Changing a minibinder against RecX

Our target is the regulatory protein RecX from a Nitrospirota bacterium: MTGSAGNARRYALLLLRYRGRSEKELRERLKKKGYQAEEIETTVAYLIDSGFLDDRALAENLKRQAMANKLLGFEGARRFMQQRGLSKETINETLEYHEDDELHNIGKLIEKKQRSISRYPEPKRTQSLMGSLMRKGYSIALIRKALKNTISDKETEE

We start from this 63-residue minibinder: SLREERREVLKEILKKMEEKGMEETEDYKFLKALYDQLKIGGNMIIKESQLEFLKNKLKEVNQ

Every structure and binding outcome here is a computational estimate, and none has been measured.

We begin with Lys57Leu, in the binder's third helix, and predicted affinity is lower. The lysine only grazes target Tyr46, yet with leucine the binder can no longer be placed reliably. So faint a contact does not explain the loss. The starting design remains our best so far, the incumbent.

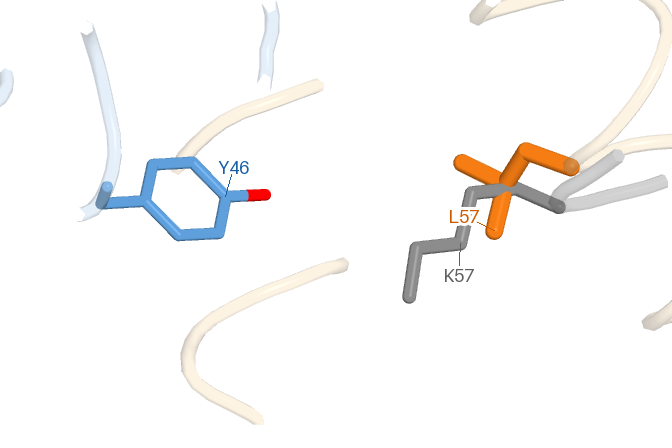
Lys57Leu beside target Tyr46, with the old side chain in gray, the new one in orange and target residues in blue. Dashes in these pictures mark polar contacts in a single prediction; some don't hold up in repeat predictions, and the text doesn't count them.

Phe30Met, in the second helix, is expected to reduce affinity. The phenylalanine lies against target Arg9, Leu13, Tyr46, Leu47, Ser50 and Phe52, whereas the methionine variant has no dependable binding arrangement. This largely hydrophobic patch probably prefers a broad, rigid ring to a slim, flexible chain, and we keep phenylalanine.

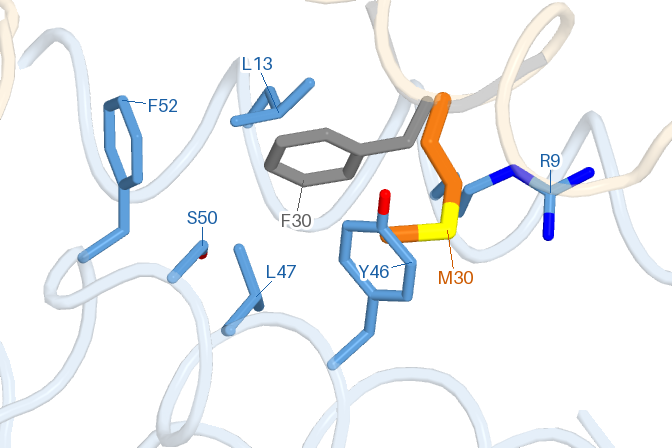
Phe30Met laid onto the earlier design's pose, among target Arg9, Leu13, Tyr46, Leu47, Ser50 and Phe52.

With Asp27Gln, one turn back along that helix, computed binding goes down. Aspartate rests against target Tyr46 and hydrogen-bonds to it; with glutamine, the complex becomes uncertain. The lost charge or the extra length could be responsible. Aspartate stays.

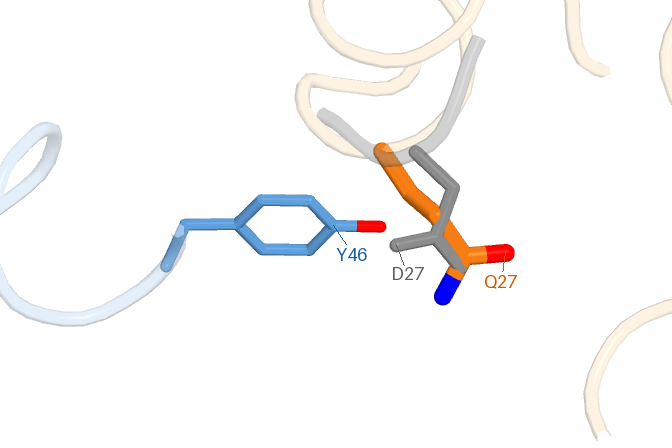
Asp27Gln next to target Tyr46.

Lys29Glu, also in the second helix, leaves predicted affinity about the same. Lysine leans on target Arg9, putting like charges together. Glutamate just brushes target Asn7 and Arg10, while binder Glu26 gains packing against target Arg9. Relieving the apparent repulsion brings no clear benefit, so the incumbent stands.

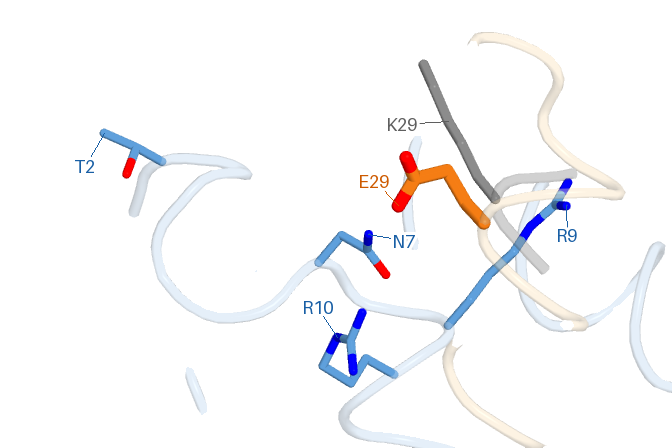
Lys29Glu with target Thr2, Asn7, Arg9 and Arg10.

In the third helix, Gln50Glu is predicted to diminish binding. Glutamine hydrogen-bonds to the backbone of target Gly51 and sits against both that residue and Phe52. The glutamate variant cannot be positioned with confidence, and we drop it. The two side chains have nearly the same shape, so the likely trouble is replacing an amide, which can donate a hydrogen bond, with a charged group that cannot.

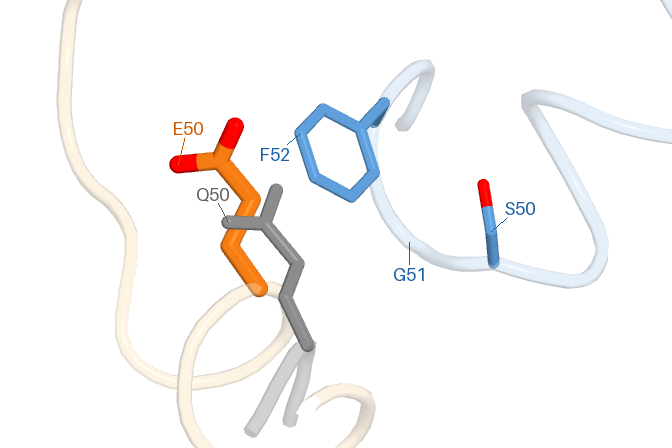
Gln50Glu beside target Ser50, Gly51 and Phe52.

Back in the second helix, Gln37Ile is expected to enhance affinity. Glutamine contacts target Leu13, while isoleucine settles against target Arg10, Leu14 and Arg17. Arginine has a hydrocarbon stem beneath its charged tip, so a branched hydrophobic residue plausibly suits this surface. This variant becomes the incumbent.

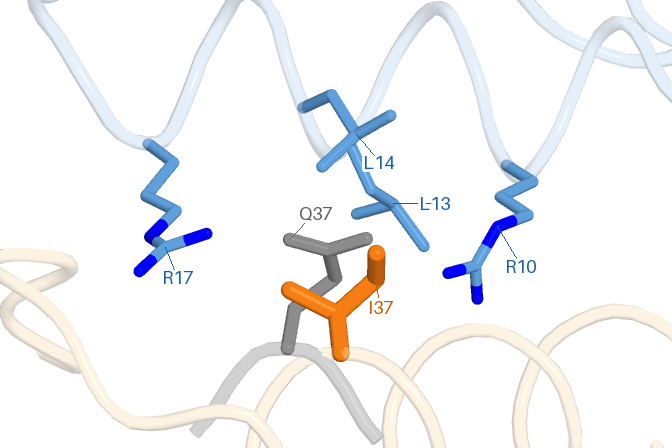
Gln37Ile among target Arg10, Leu13, Leu14 and Arg17.

A turn away we try Ala33Leu, and computed binding goes down. Leucine presses against target Arg10 and Leu13, which alanine hardly reaches. Elsewhere, binder Asn43 gains a backbone hydrogen bond with target Arg17, and binder Asp27 loses its packing against target Tyr46. The leucine may shift how the binder sits, though the contacts do not settle the cause. We keep alanine.

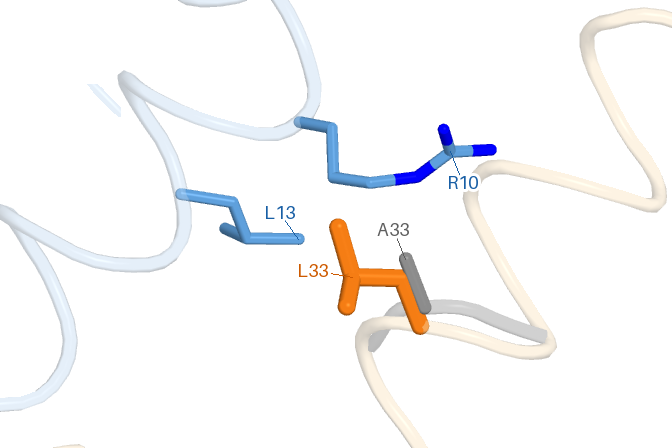
Ala33Leu near target Arg10 and Leu13, with the old binder laid onto the new pose.

Arg6Met, in the first helix, is predicted to boost binding. Arginine has no lasting partner, whereas methionine reaches target Phe52. The second helix adjusts too: binder Glu26 moves its salt bridge from target Arg9 to Arg10, binder Asp27 leaves target Tyr46 for a salt bridge with target Arg9, and binder Lys29 meets target Arg10. The gain could come from these contacts or from removing a positive charge near an arginine-rich site. We carry Met6 forward with Ile37.

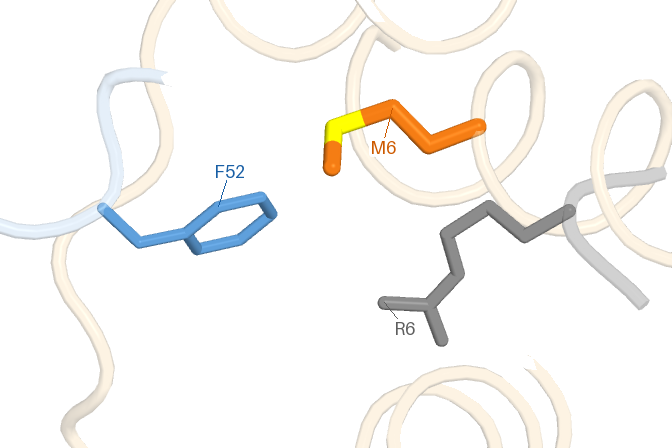
Arg6Met beside target Phe52.

For Glu26Gln, in the second helix, predicted affinity is lower. The salt bridge to target Arg10 gives way to glancing contacts with target Gly3, Ala5, Gly6 and Arg9. Since glutamine keeps the size and drops the charge, the charge is probably what matters. Glutamate stays.

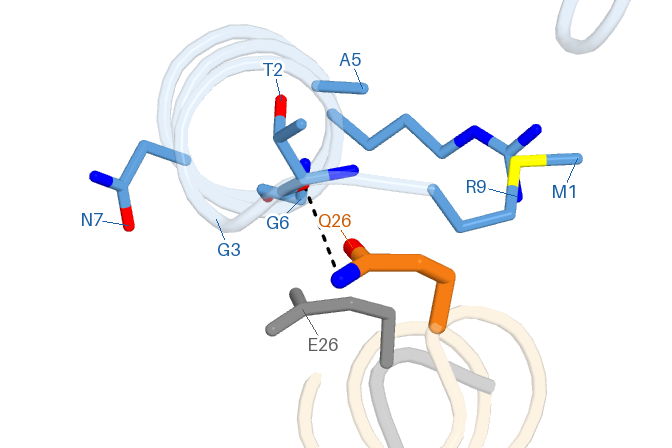
Glu26Gln near the start of the target chain, including Gly3, Ala5, Gly6, Asn7 and Arg9.

Ile45Asn, in the loop between the second and third helices, is expected to reduce affinity sharply. Isoleucine nestles against target Gly20, Leu58 and Asn61, while asparagine only skims the last of these. Binder Lys29 also parts from target Arg10, and a backbone hydrogen bond that the incumbent makes between binder Asn43 and target Arg17 disappears. The isoleucine seems to be a hydrophobic anchor for the loop, and we retain it.

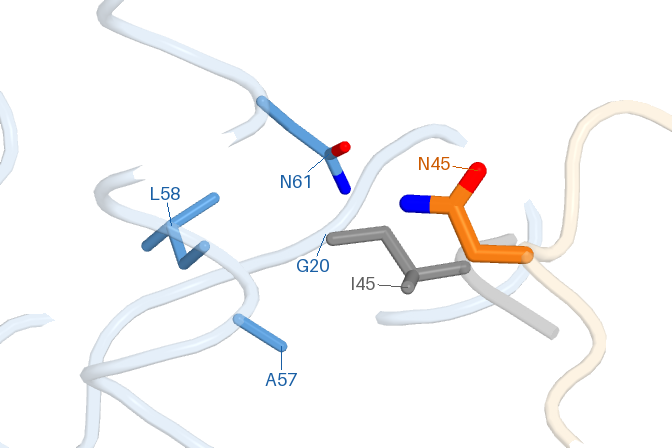
Ile45Asn with target Gly20, Ala57, Leu58 and Asn61.

We return to the second helix with Phe30Trp, and computed binding goes up. In the incumbent, phenylalanine contacts target Arg9, Leu13, Tyr46 and Leu47. Tryptophan keeps these, adds target Arg10 and Phe52, and hydrogen-bonds to the backbone of target Arg9. Taken with the methionine result, this suggests that the patch rewards a large aromatic surface. Although binder Lys29 now brings its positive charge close to target Arg10, the variant becomes the incumbent.

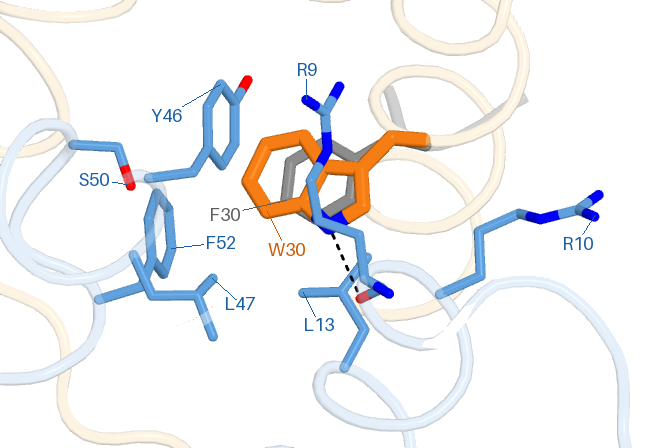
Phe30Trp among target Arg9, Arg10, Leu13, Tyr46, Leu47, Ser50 and Phe52.

Arg7Met, in the first helix, makes little difference to computed binding. Neither residue holds a contact with the target, so removing a positive charge is apparently not useful everywhere. We leave this change behind.

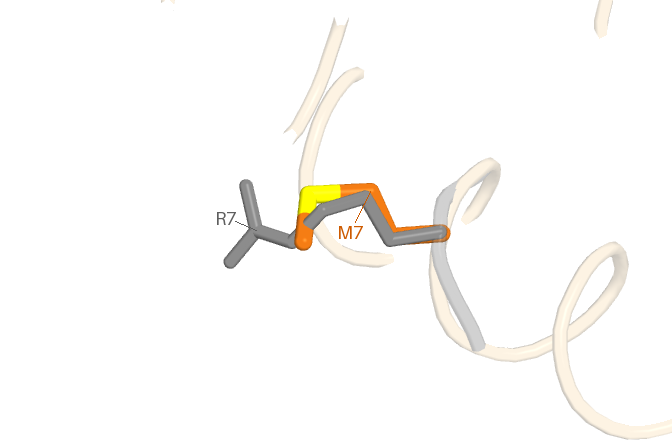
Arg7Met, with no target residue near enough to be drawn.

With Leu31Phe, in the second helix, predicted affinity is essentially unchanged. Leucine has no consistent target partner, and the new ring merely grazes target Tyr46, probably too lightly to matter. The incumbent holds.

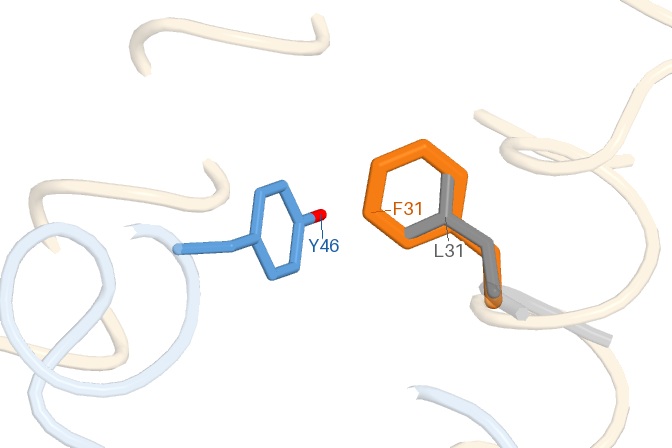
Leu31Phe near target Tyr46.

In the loop, Lys47Ile is predicted to diminish binding greatly. Lysine forms a salt bridge with target Asp54 and a hydrogen bond to the backbone of target Gly51. An isoleucine side chain can make neither, and the variant finds no reliable placement. This spot appears to call for a long, positively charged donor, so lysine stays.

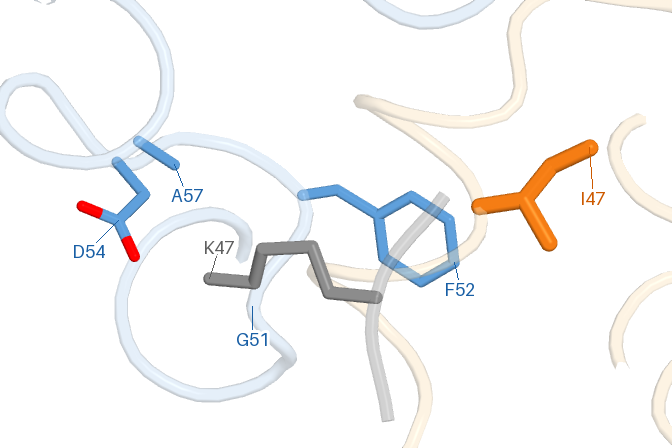
Lys47Ile laid onto the earlier design's pose, with target Gly51, Phe52, Asp54 and Ala57.

Ala33Glu, in the second helix, leaves computed binding about level. Alanine now just brushes target Leu13; glutamate lies against target Arg9 and Arg10 and forms a salt bridge with the latter. Among the surrounding shifts, binder Glu26 takes over the salt bridge to target Arg9 from binder Asp27 and loses its hydrogen bond to target Asn7. Gains and losses may cancel, and we stay with alanine.

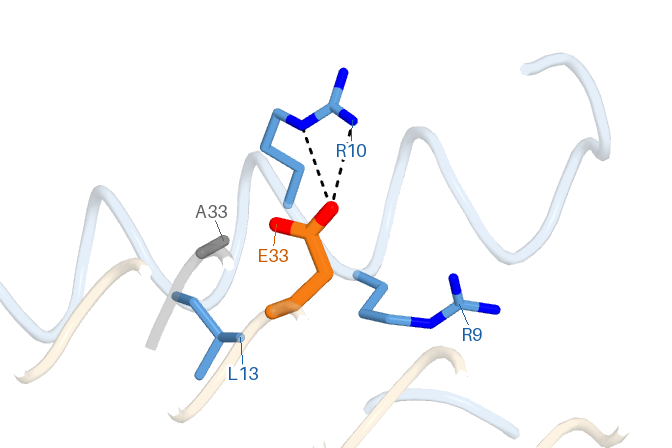
Ala33Glu beside target Arg9, Arg10 and Leu13.

Next is Met6Gln, in the first helix, and predicted affinity hardly moves. Methionine's packing against target Phe52 fades to a light touch, while binder Glu26 returns to target Arg9 and binder Asp27 to target Tyr46. If glutamine does about as well, the earlier gain may owe more to losing arginine than to methionine's packing. The incumbent keeps Met6.

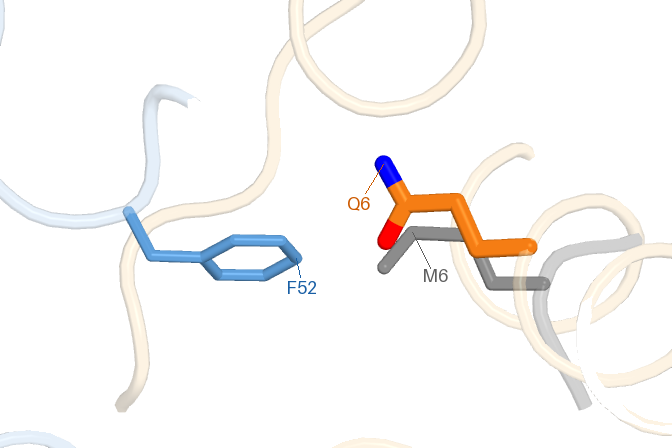
Met6Gln next to target Phe52.

Ile40Tyr, in the second helix, is expected to leave affinity much as it is. Isoleucine scarcely reaches target Arg17, and tyrosine finds no stable partner. The position seems peripheral, and we do not adopt the change.

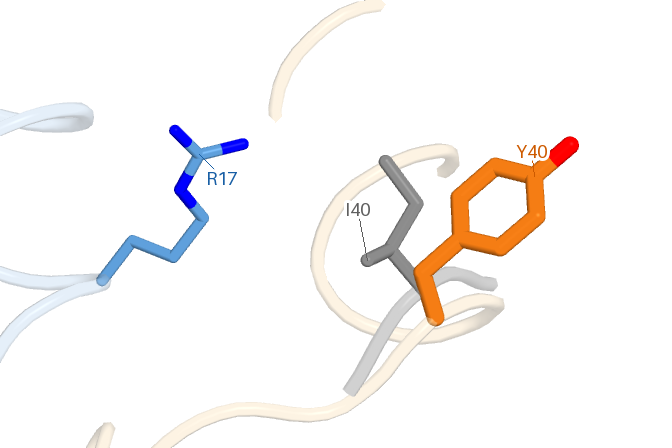
Ile40Tyr near target Arg17.

With Lys29Gly, in the same helix, computed binding holds steady. Both the packing and the like-charge encounter with target Arg10 vanish, and glycine only skims target Arg9. Neighboring contacts rearrange, and binder Trp30 gains target Thr43 but loses its hydrogen bond to the backbone of target Arg9. That hints that tryptophan's packing matters more than that bond. Lysine remains.

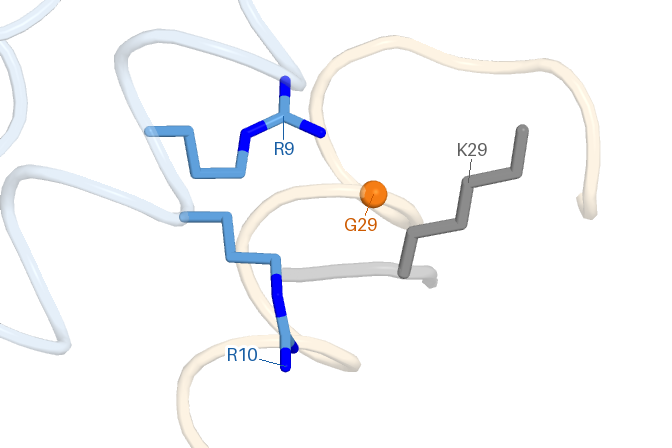
Lys29Gly with target Arg9 and Arg10.

The best design overall is Arg6Met/Phe30Trp/Gln37Ile, with a confidently modelled interface and far higher predicted affinity than the start. Its sequence is: SLREEMREVLKEILKKMEEKGMEETEDYKWLKALYDILKIGGNMIIKESQLEFLKNKLKEVNQ

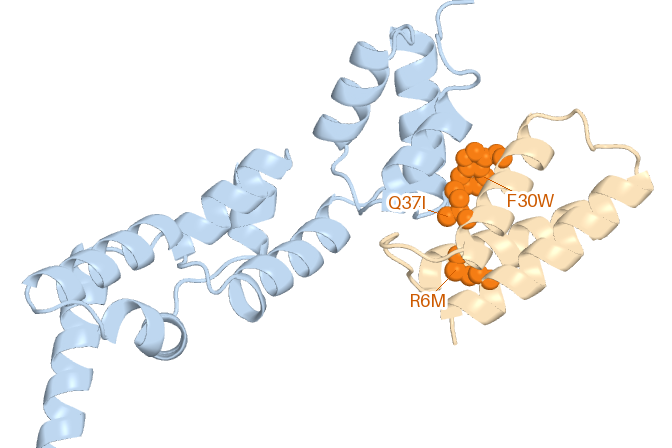
The whole final complex, with the target in pale blue, the binder in pale orange and the side chains of Arg6Met/Phe30Trp/Gln37Ile as orange spheres.

So what does RecX want from a binder? The predictions favor a large aromatic residue at binder position 30, best tryptophan among those tried, on the patch around target Leu13, Tyr46, Leu47 and Phe52. They favor branched hydrophobic residues at binder position 37, which ends up against target Leu13 and Arg17, and at binder position 45, against target Gly20, Leu58 and Asn61. At binder position 6, uncharged methionine or glutamine seems preferable to arginine.

Around that core, they favor specific polar groups: acids at binder positions 26 and 27 near target Arg9 and Arg10, binder Lys47 for target Asp54, and binder Gln50 for the backbone of target Gly51. The changes tried at binder positions 7, 29, 31 and 40 matter little. The predictions argue against leucine at binder position 33 or 57, against neutralizing either acid, against methionine at 30 or glutamate at 50, and most strongly against giving up the binder loop's hydrophobic Ile45 or charged Lys47.